Side-chain replacements in a minibinder directed at Protein yippee-like

The target is Protein yippee-like from Bilateria, possibly a single domain of it. Its site is formed mainly by strands, a leucine-rich loop and a short helical stretch.

Target sequence: TPIIYLPRSHRTYSCVHCRAHLARHEELISKSFQGSHGRAYLFNSVVNVGCGPAEQRLLLTGLHSVADIFCQSCKTTLGWKYEQAFESSQKYKEGKFIIEMSHMVKENGWD

Starting minibinder, 70 residues: QRELMREFRRLRRRFVRLIRQGRDYADVKARLVAVVRAINRRILGIPDFDEEADLAEFINYVRSNPGFLQ

Predicted complex (target, then binder):
């Protein structure tokens, strides 16, 4: 699958390992998540990301179905995608992507 | 099983109450985490992971939605 490039006129995040573009800053929903290696960001949409199989997990917020995600270019682990949230209060996460901060670098327009 | 799920729901309701009251929730959170781990291991059969992954968002949701789990 071809690598997608995001416009350089926007603030973006890239894979720390191979610098493939991952997400636009405008797609960021929340900085208030946690991964195995520190803080994680929730994005509405991402590019150049592959998904593993979905599995059920119970969080303090209720039952979810999540899939691990990885960089499509270099295959490094990035975080997870929320496939389903079984609590109505958590439905806003469905179809959204978590990327751990340790796996990304900021590019374009960051001070 | 059903007993663990009832305990999960009970502890989460207490946790929500303490959050809204601005009171110390450390003990209730620790008990809630333990029950969540038991459910994941014994009922769902999955390895350990960070059950607190969306805790800050949960606290924000509770504070923004007064009717949630009242």
């Amino acid at each position: 699958t071809p690598i997608i490039y995001l416009p350089r006129s926007h603030r973006t995040y890239s894979c720390v390992h191979c610098r493939a573009h991952l997400a636009r800053h405008e797609e960021l929903i929340s900085k208030s998540f946690q991964g195995s290696h520190g803080r994680a960001y929730l994005f509405n949409s991402v590019v150049n990301v592959g998904c593993g199989p979905a599995e059920q997990r119970l969080l303090l917020t209720g039952l979810h179905s999540v899939a691990d995600i990885f960089c499509q270019s270099c295959k490094t682990t990035l975080g997870w995608k929320y496939e389903q949230a079984f609590e109505s209060s958590q439905k806003y996460k469905e179809g959204k992507f978590i990327i751990e901060m340790s796996h990304m670098v900021k590019e374009n327009g960051w001070d | 099983q059903r007993e663990l799920m009832r305990e999960f729901r009970r502890l989460r309701r207490r946790f929500v109450r303490l959050i809204r009251q601005g009171r110390d929730y450390a003990d209730v959170k620790a008990r809630l985490v333990a029950v969540v781990r038991a459910i994941n291991r014994r009922i769902l059969g999955i390895p350990d992971f960070d059950e607190e992954a969306d805790l800050a968002e949960f606290i924000n949701y509770v504070r923004s939605n007064p009717g949630f789990l009242q």

The binder has three helices. At the start, helices 1 and 2 and the loop after them meet the target segment from R57 to T61, while helix 3 also reaches target S32, F33, W80, S89 and K93. Every structure and binding outcome here is computed, and none comes from measurement. Each step makes two replacements in the best design so far and is judged against that design.

1. The first step is D54K/E57Y, in helix 3. Binder D54 touches target F33, hydrogen-bonds to T61 and forms a salt bridge with K93, while binder E57 meets target S30 and F33. The binder bearing this pair is predicted to fall far short of the starting design. The pose shifts, with K54 only grazing the target and Y57 lying against target S32, F33 and Q34. Placing a positive charge near target K93 is a likely cost.

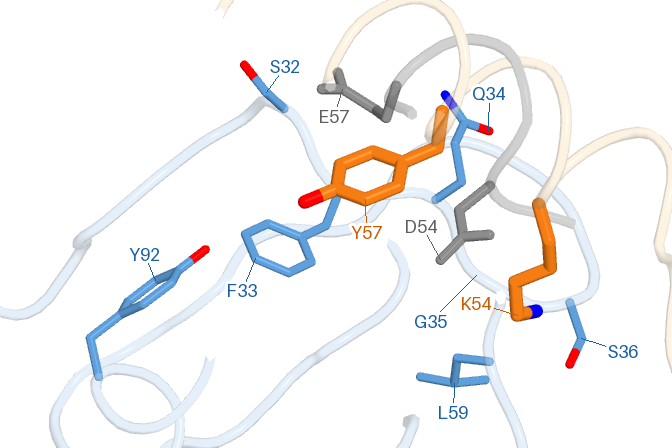
D54K/E57Y near target S32, F33 and Q34, with the designs superimposed, old side chains in gray, new ones in orange and target residues in blue. The close-ups each come from a single predicted structure, whose polar contacts are dashed; the description keeps to bonds found in a majority of the models.

2. F15L/I46V alters a helix 1 residue with no lasting target contact and a loop residue that rests on target R57. Predicted binding improves, and both replacements are carried forward. L15 still makes no stable contact and V46 only brushes the target, but the backbone of binder P47 now hydrogen-bonds to target R57, and binder V36 reaches target L59. The smaller valine may let the loop settle, although neither replacement can be credited alone.

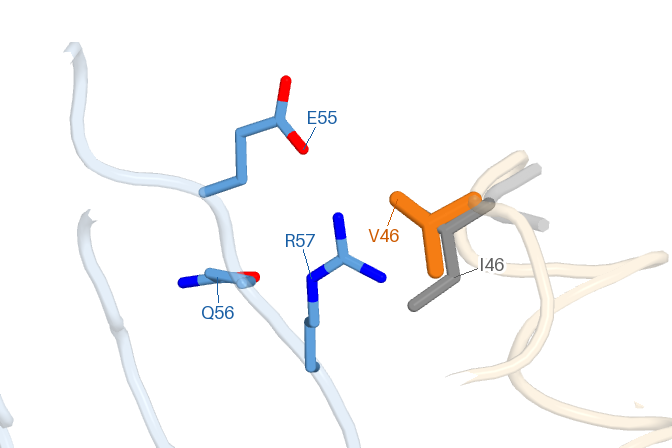
I46V beside target E55, Q56 and R57.

3. F58S/F68W replaces two phenylalanines, one in helix 3 against target T61 and one in the terminal loop against target S89. Put simply, the binder is expected to stick less tightly. S58 hydrogen-bonds to target Q90, and W68 touches target T61 and bonds to S89, while binder P47 loses its bond. The new polar contacts may not repay the removal of a ring at position 58.

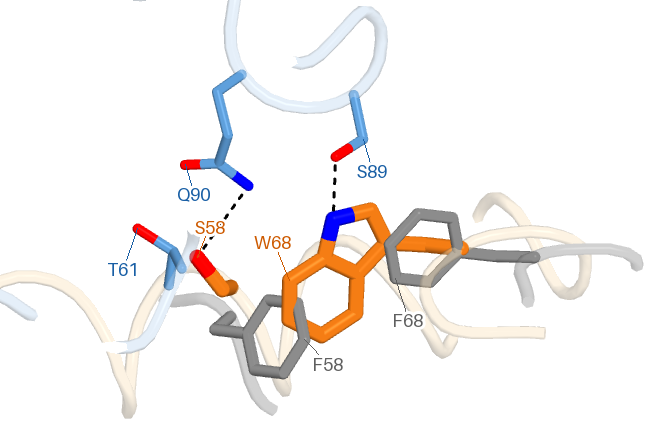
F58S/F68W with target T61, S89 and Q90.

4. In N40V/A53L, the helix 2 asparagine hydrogen-bonds to the backbone of target L58, and the helix 3 alanine touches target W80 and shares a backbone bond with Q34. The pair appears highly detrimental to predicted binding. No reliable placement of the binder emerges. Valine cannot supply the amide's hydrogen bond, and leucine may crowd its site.

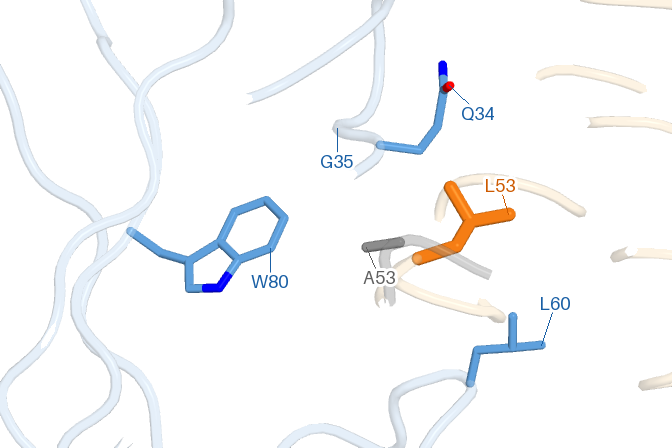
A53L near target Q34, G35, L60 and W80.

5. E51D/N60A shortens two side chains in helix 3. E51 shares a backbone hydrogen bond with target L60, and binder N60 skims target S32. This binder underperforms the best design so far in the prediction. A60 remains marginal, D51 has no persistent contact, and binder E52 leaves target L60. Since the lost bond belongs to the backbone, any effect of aspartate is probably indirect, through local geometry.

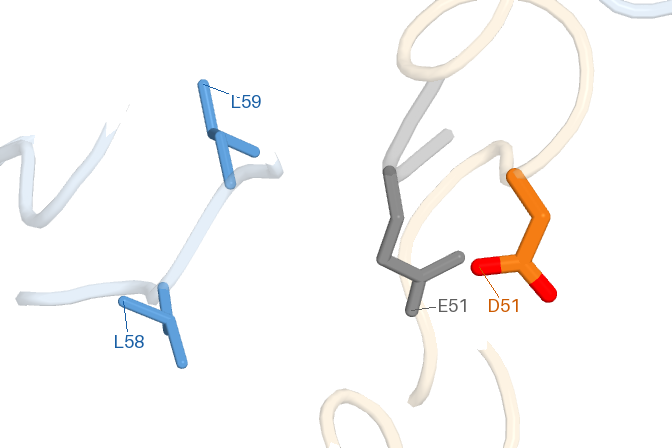
E51D beside target L58 and L59.

6. E51L/F58A changes the same backbone partner of target L60, together with the ring that rests on target T61. Computed binding worsens. Both new residues make only glancing contact, and binder R12 and P47 lose their hydrogen bonds to target T61 and R57. The loosening therefore seems to spread beyond the replaced positions.

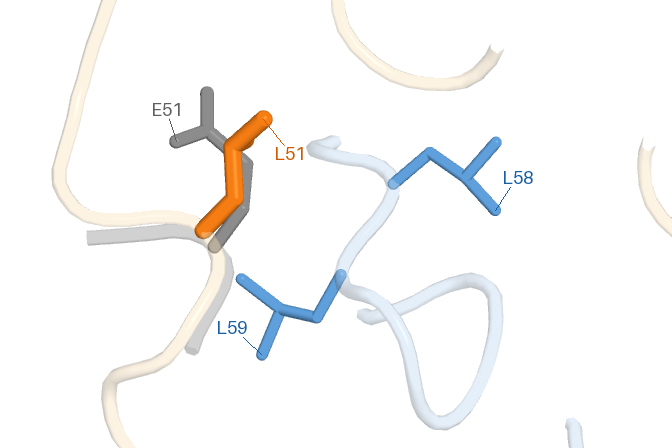
E51L beside target L58 and L59.

7. N40E/D50Q replaces the asparagine bonded to the backbone of target L58 and a loop aspartate touching target G35. In short, the binder is predicted to stick far less tightly. Its placement is too uncertain to assign contacts. Charged glutamate lacks asparagine's hydrogen-bond donor and may be poorly tolerated beside a leucine, though D50Q could contribute.

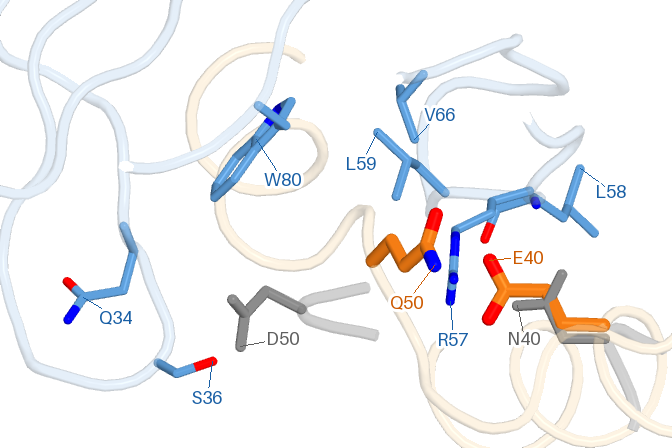
N40E/D50Q near target S36, R57, L58 and W80, with the designs superimposed.

8. In F49Q/L55R, the loop phenylalanine lies against target R57, L59 and W80, and the helix 3 leucine only grazes target L60. The pair appears detrimental to modelled binding. Q49 hydrogen-bonds to target R57 and D68, R55 leans on target L60, and binder E51 gains a salt bridge to target R57. These additions apparently fail to make up for the ring's nonpolar contacts with target L59 and W80.

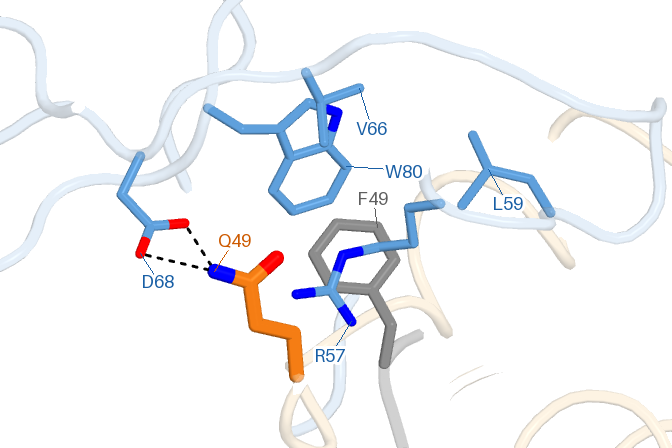
F49Q among target R57, L59, D68 and W80.

9. F49M/E51K replaces that same ring and the glutamate whose backbone bonds to target L60. The binder bearing both is computed to underperform the best design so far. M49 keeps only target R57, K51 makes no lasting contact, and binder V33 and V36 come off target L60. A flexible hydrophobic chain may be an incomplete substitute for a flat ring, but the effect of K51 cannot be separated.

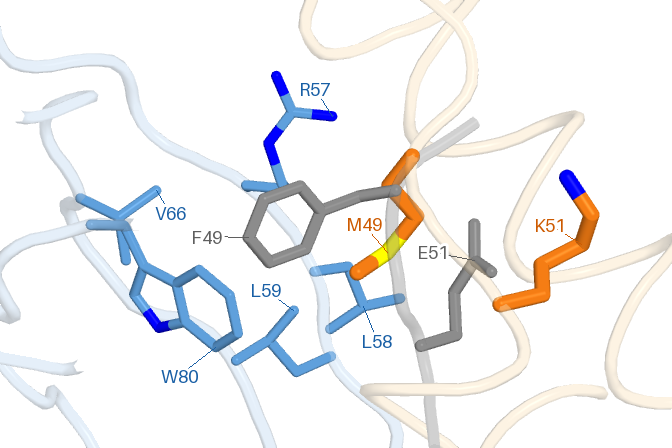
F49M/E51K with target R57, L58, L59 and W80.

10. V36K/D54W alters a helix 2 valine that touches target L58, L59 and L60, and the aspartate that engages target F33, T61 and K93. Predicted binding worsens sharply. The model yields no trustworthy arrangement of the complex. A charge among leucines and a bulky indole in place of a salt bridge are both plausible causes.

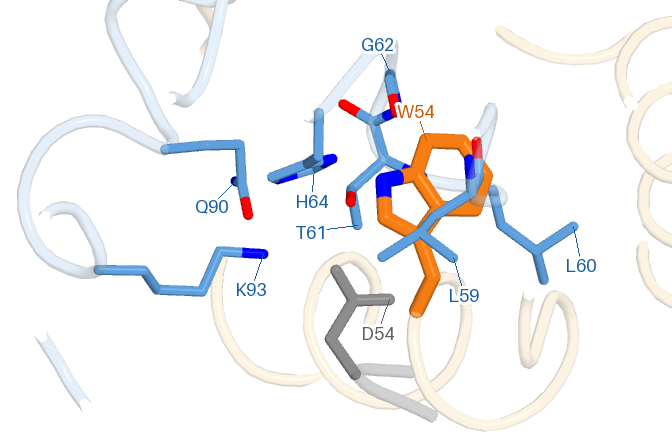
D54W near target L60, T61 and K93, with the designs superimposed.

11. E52P/F58L changes helix 3 residues that rest on target L60 and T61, respectively. Put simply, the pair is expected to weaken the binder's hold. L58 of the binder still touches target T61, but P52 has no regular partner, and binder V33 and V36 withdraw from target L60. Proline may reshape the start of the helix, and leucine offers less surface than phenylalanine.

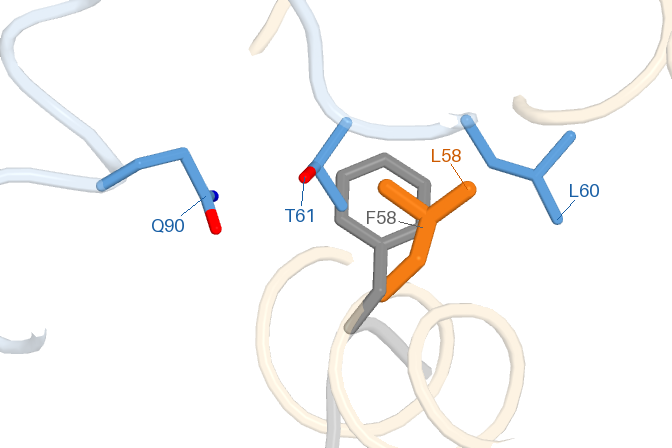
F58L beside target L60, T61 and Q90.

12. L55F/F68W enlarges a helix 3 residue that just reaches target L60 and the terminal loop residue on target S89. The pair appears beneficial to predicted binding and is carried forward. In a shifted pose, F55 lies against target L60, and W68 touches target T61 and hydrogen-bonds to S89. Binder R12 gains a bond to the backbone of target L60 and binder D50 a salt bridge to target R39, while binder V33 and V36 release L60. Larger rings probably cover the target loop better. F68W also figures in the unfavorable step 3, so it does not ensure a gain.

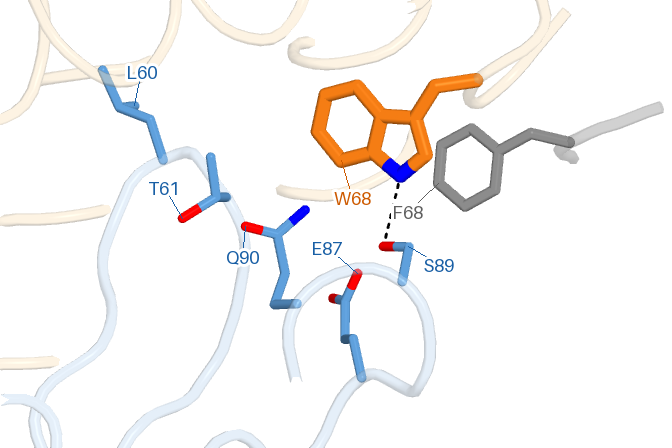
F68W near target T61, E87, S89 and Q90.

13. L32A/N40S trims two helix 2 residues, one touching target L60 and the other bonded to the backbone of target L58. The resulting binder is predicted to underperform the best design so far. A32 scarcely reaches its partner, S40 has no stable contact, and the salt bridge to target R39 disappears. Both side chains are probably too short to do their predecessors' work.

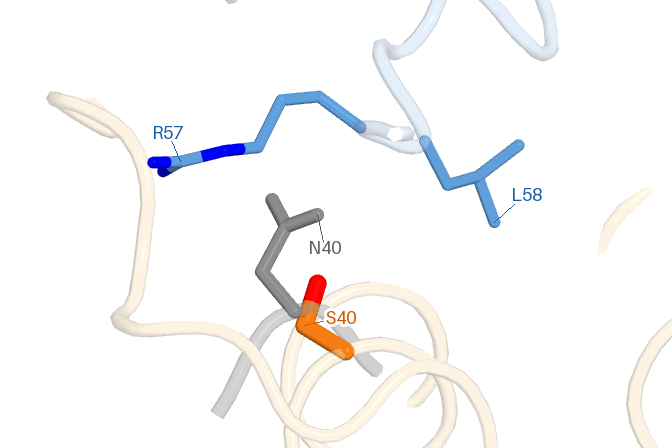
N40S beside target R57 and L58.

14. V46L/A53I adds bulk where the binder loop meets target R57 and where helix 3 meets target W80. Modelled binding worsens. L46 additionally touches target E55, and I53 gains target A40 and a backbone bond to Q34, but binder F8 and R12 lose target L60 and the salt bridge to target R39 breaks. The extra bulk may displace contacts elsewhere.

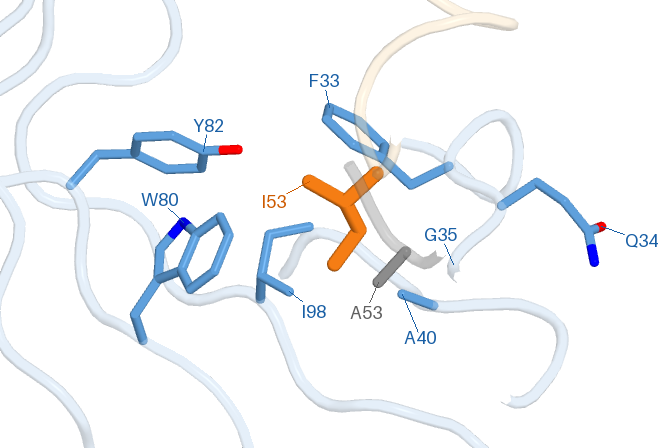
A53I among target Q34, A40 and W80.

15. In F8M/P47A, the helix 1 ring spans target L58 and L60, and the loop proline lightly brushes target E55. In plain terms, the binder is predicted to stick much less tightly. The pose moves, and neither new residue keeps a consistent contact. Loss of the ring over the leucines, a more flexible loop, or both could be responsible.

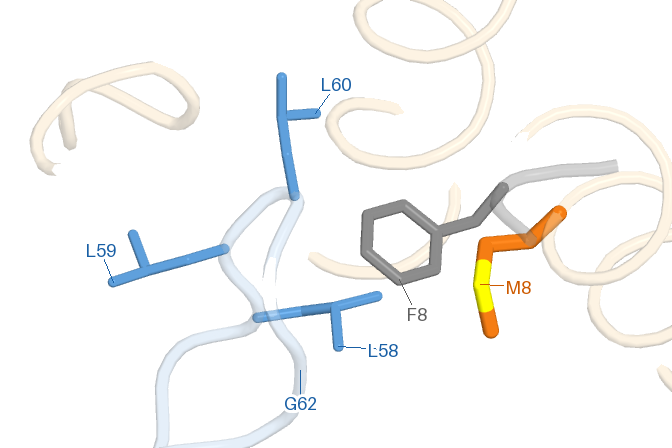
F8M near target L58, L59 and L60.

16. N40M/N60D replaces the binder asparagines that bond to the backbone of target L58 and rest on target S32. The pair appears strongly detrimental to computed binding. No dependable pose is found. Methionine cannot reproduce asparagine's hydrogen bond, a likely cost consistent with the valine, glutamate and serine variants at position 40.

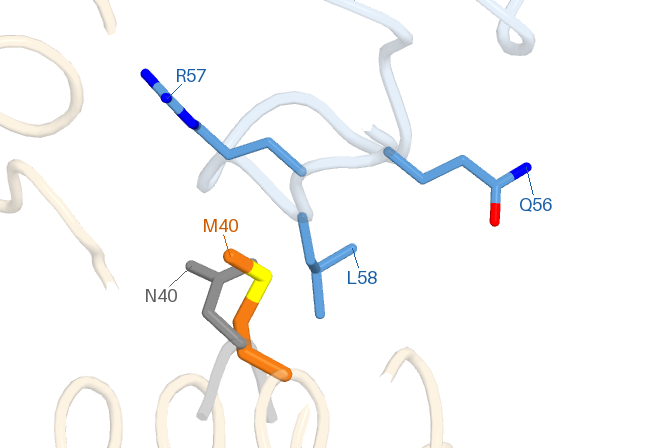
N40M beside target Q56, R57 and L58.

17. D54S/F55V shrinks neighbors in helix 3. In the current pose, D54 touches target L59 and L60 and bonds to the L60 backbone, while F55 also rests on that leucine. This binder is predicted to underperform the best design so far by a wide margin. It shifts position, with V55 still on target L60 but S54 making only faint contact. Losing the aspartate's bond and the ring's breadth plausibly unseats the helix.

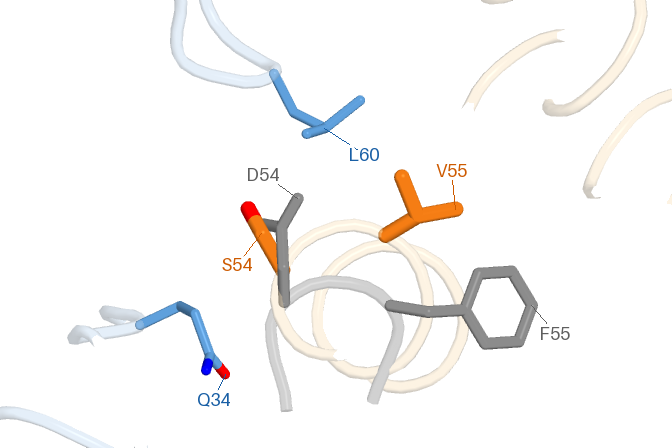
D54S/F55V with target Q34 and L60, the designs superimposed.

18. F8L/F49L puts leucine in place of two rings, the first on target L58 and L60 and the second on target R57 and L59. Predicted binding worsens greatly. In an altered pose, L8 hardly reaches target L58, and L49 retains only target R57. As with methionine at these positions, hydrophobic character seems insufficient without the ring's size and shape.

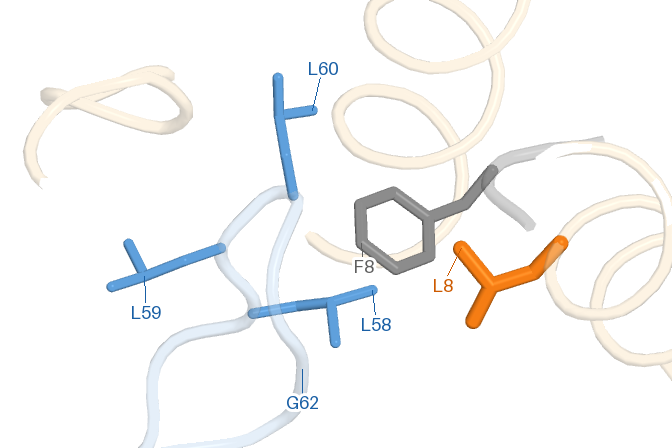
F8L near target L58, L59 and L60.

19. L32F/L44F puts rings in place of helix 2 leucines that touch target L60 and R57. The pair appears very detrimental to modelled binding. F32 stays on target L60, but F44 trades target R57 for Q56 and L63. Binder F8 and R12 lose target L60, and the salt bridge to target R39 is gone. The larger side chains may wedge neighboring contacts apart.

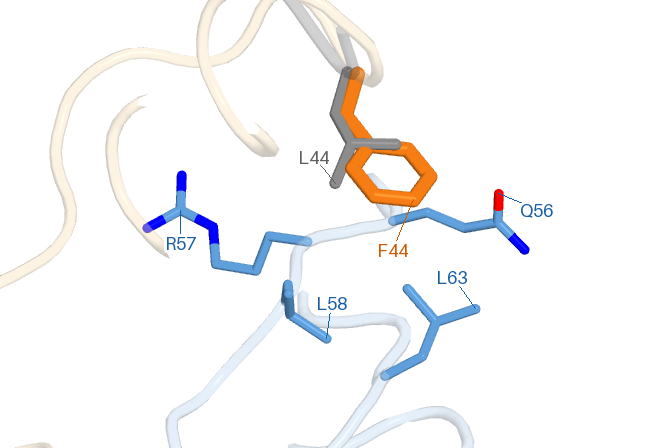
L44F among target Q56, R57, L58 and L63.

The best design overall is that of step 12. It carries F15L/I46V/L55F/F68W and is predicted to bind far better than the start, with a confidently modelled interface.

Final sequence: QRELMREFRRLRRRLVRLIRQGRDYADVKARLVAVVRAINRRILGVPDFDEEADFAEFINYVRSNPGWLQ

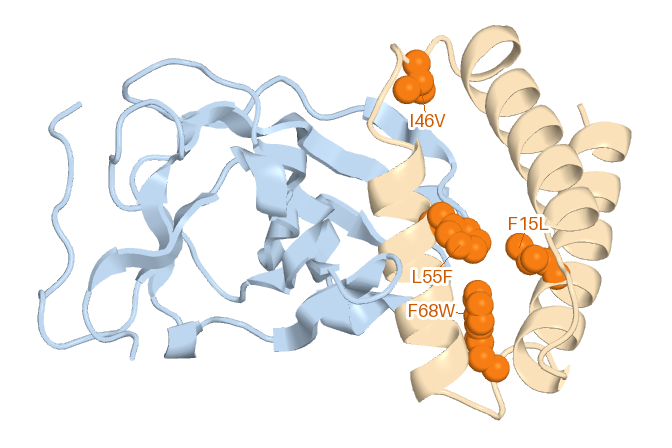
The whole final complex, with the target in pale blue, the binder in pale orange and the side chains that differ from the start as orange spheres.

Because replacements come in pairs, the preferences of single positions remain inferences. The predictions favor a binder that surrounds target L58, L59, L60 and T61 with fitted nonpolar side chains. Aromatic rings suit binder positions 8, 49, 55 and 58, with tryptophan at 68 in the company of F55 and F58. Moderate aliphatic residues suit positions 32, 36, 44 and 46, and alanine suits 53.

The predictions also favor polar anchors to the backbone of that target segment, supplied by binder N40, D54 and R12, the last never varied. Every variant that replaces N40 or D54 fares worse. Binder R12, D50 and E57 add salt bridges to target E87, R39 and K93, respectively. The changes to avoid are removing the anchors, shrinking the interface rings, placing a charge at binder position 36 or 40, disturbing E51 and E52 at the start of helix 3, and adding bulk where a smaller aliphatic residue already fits.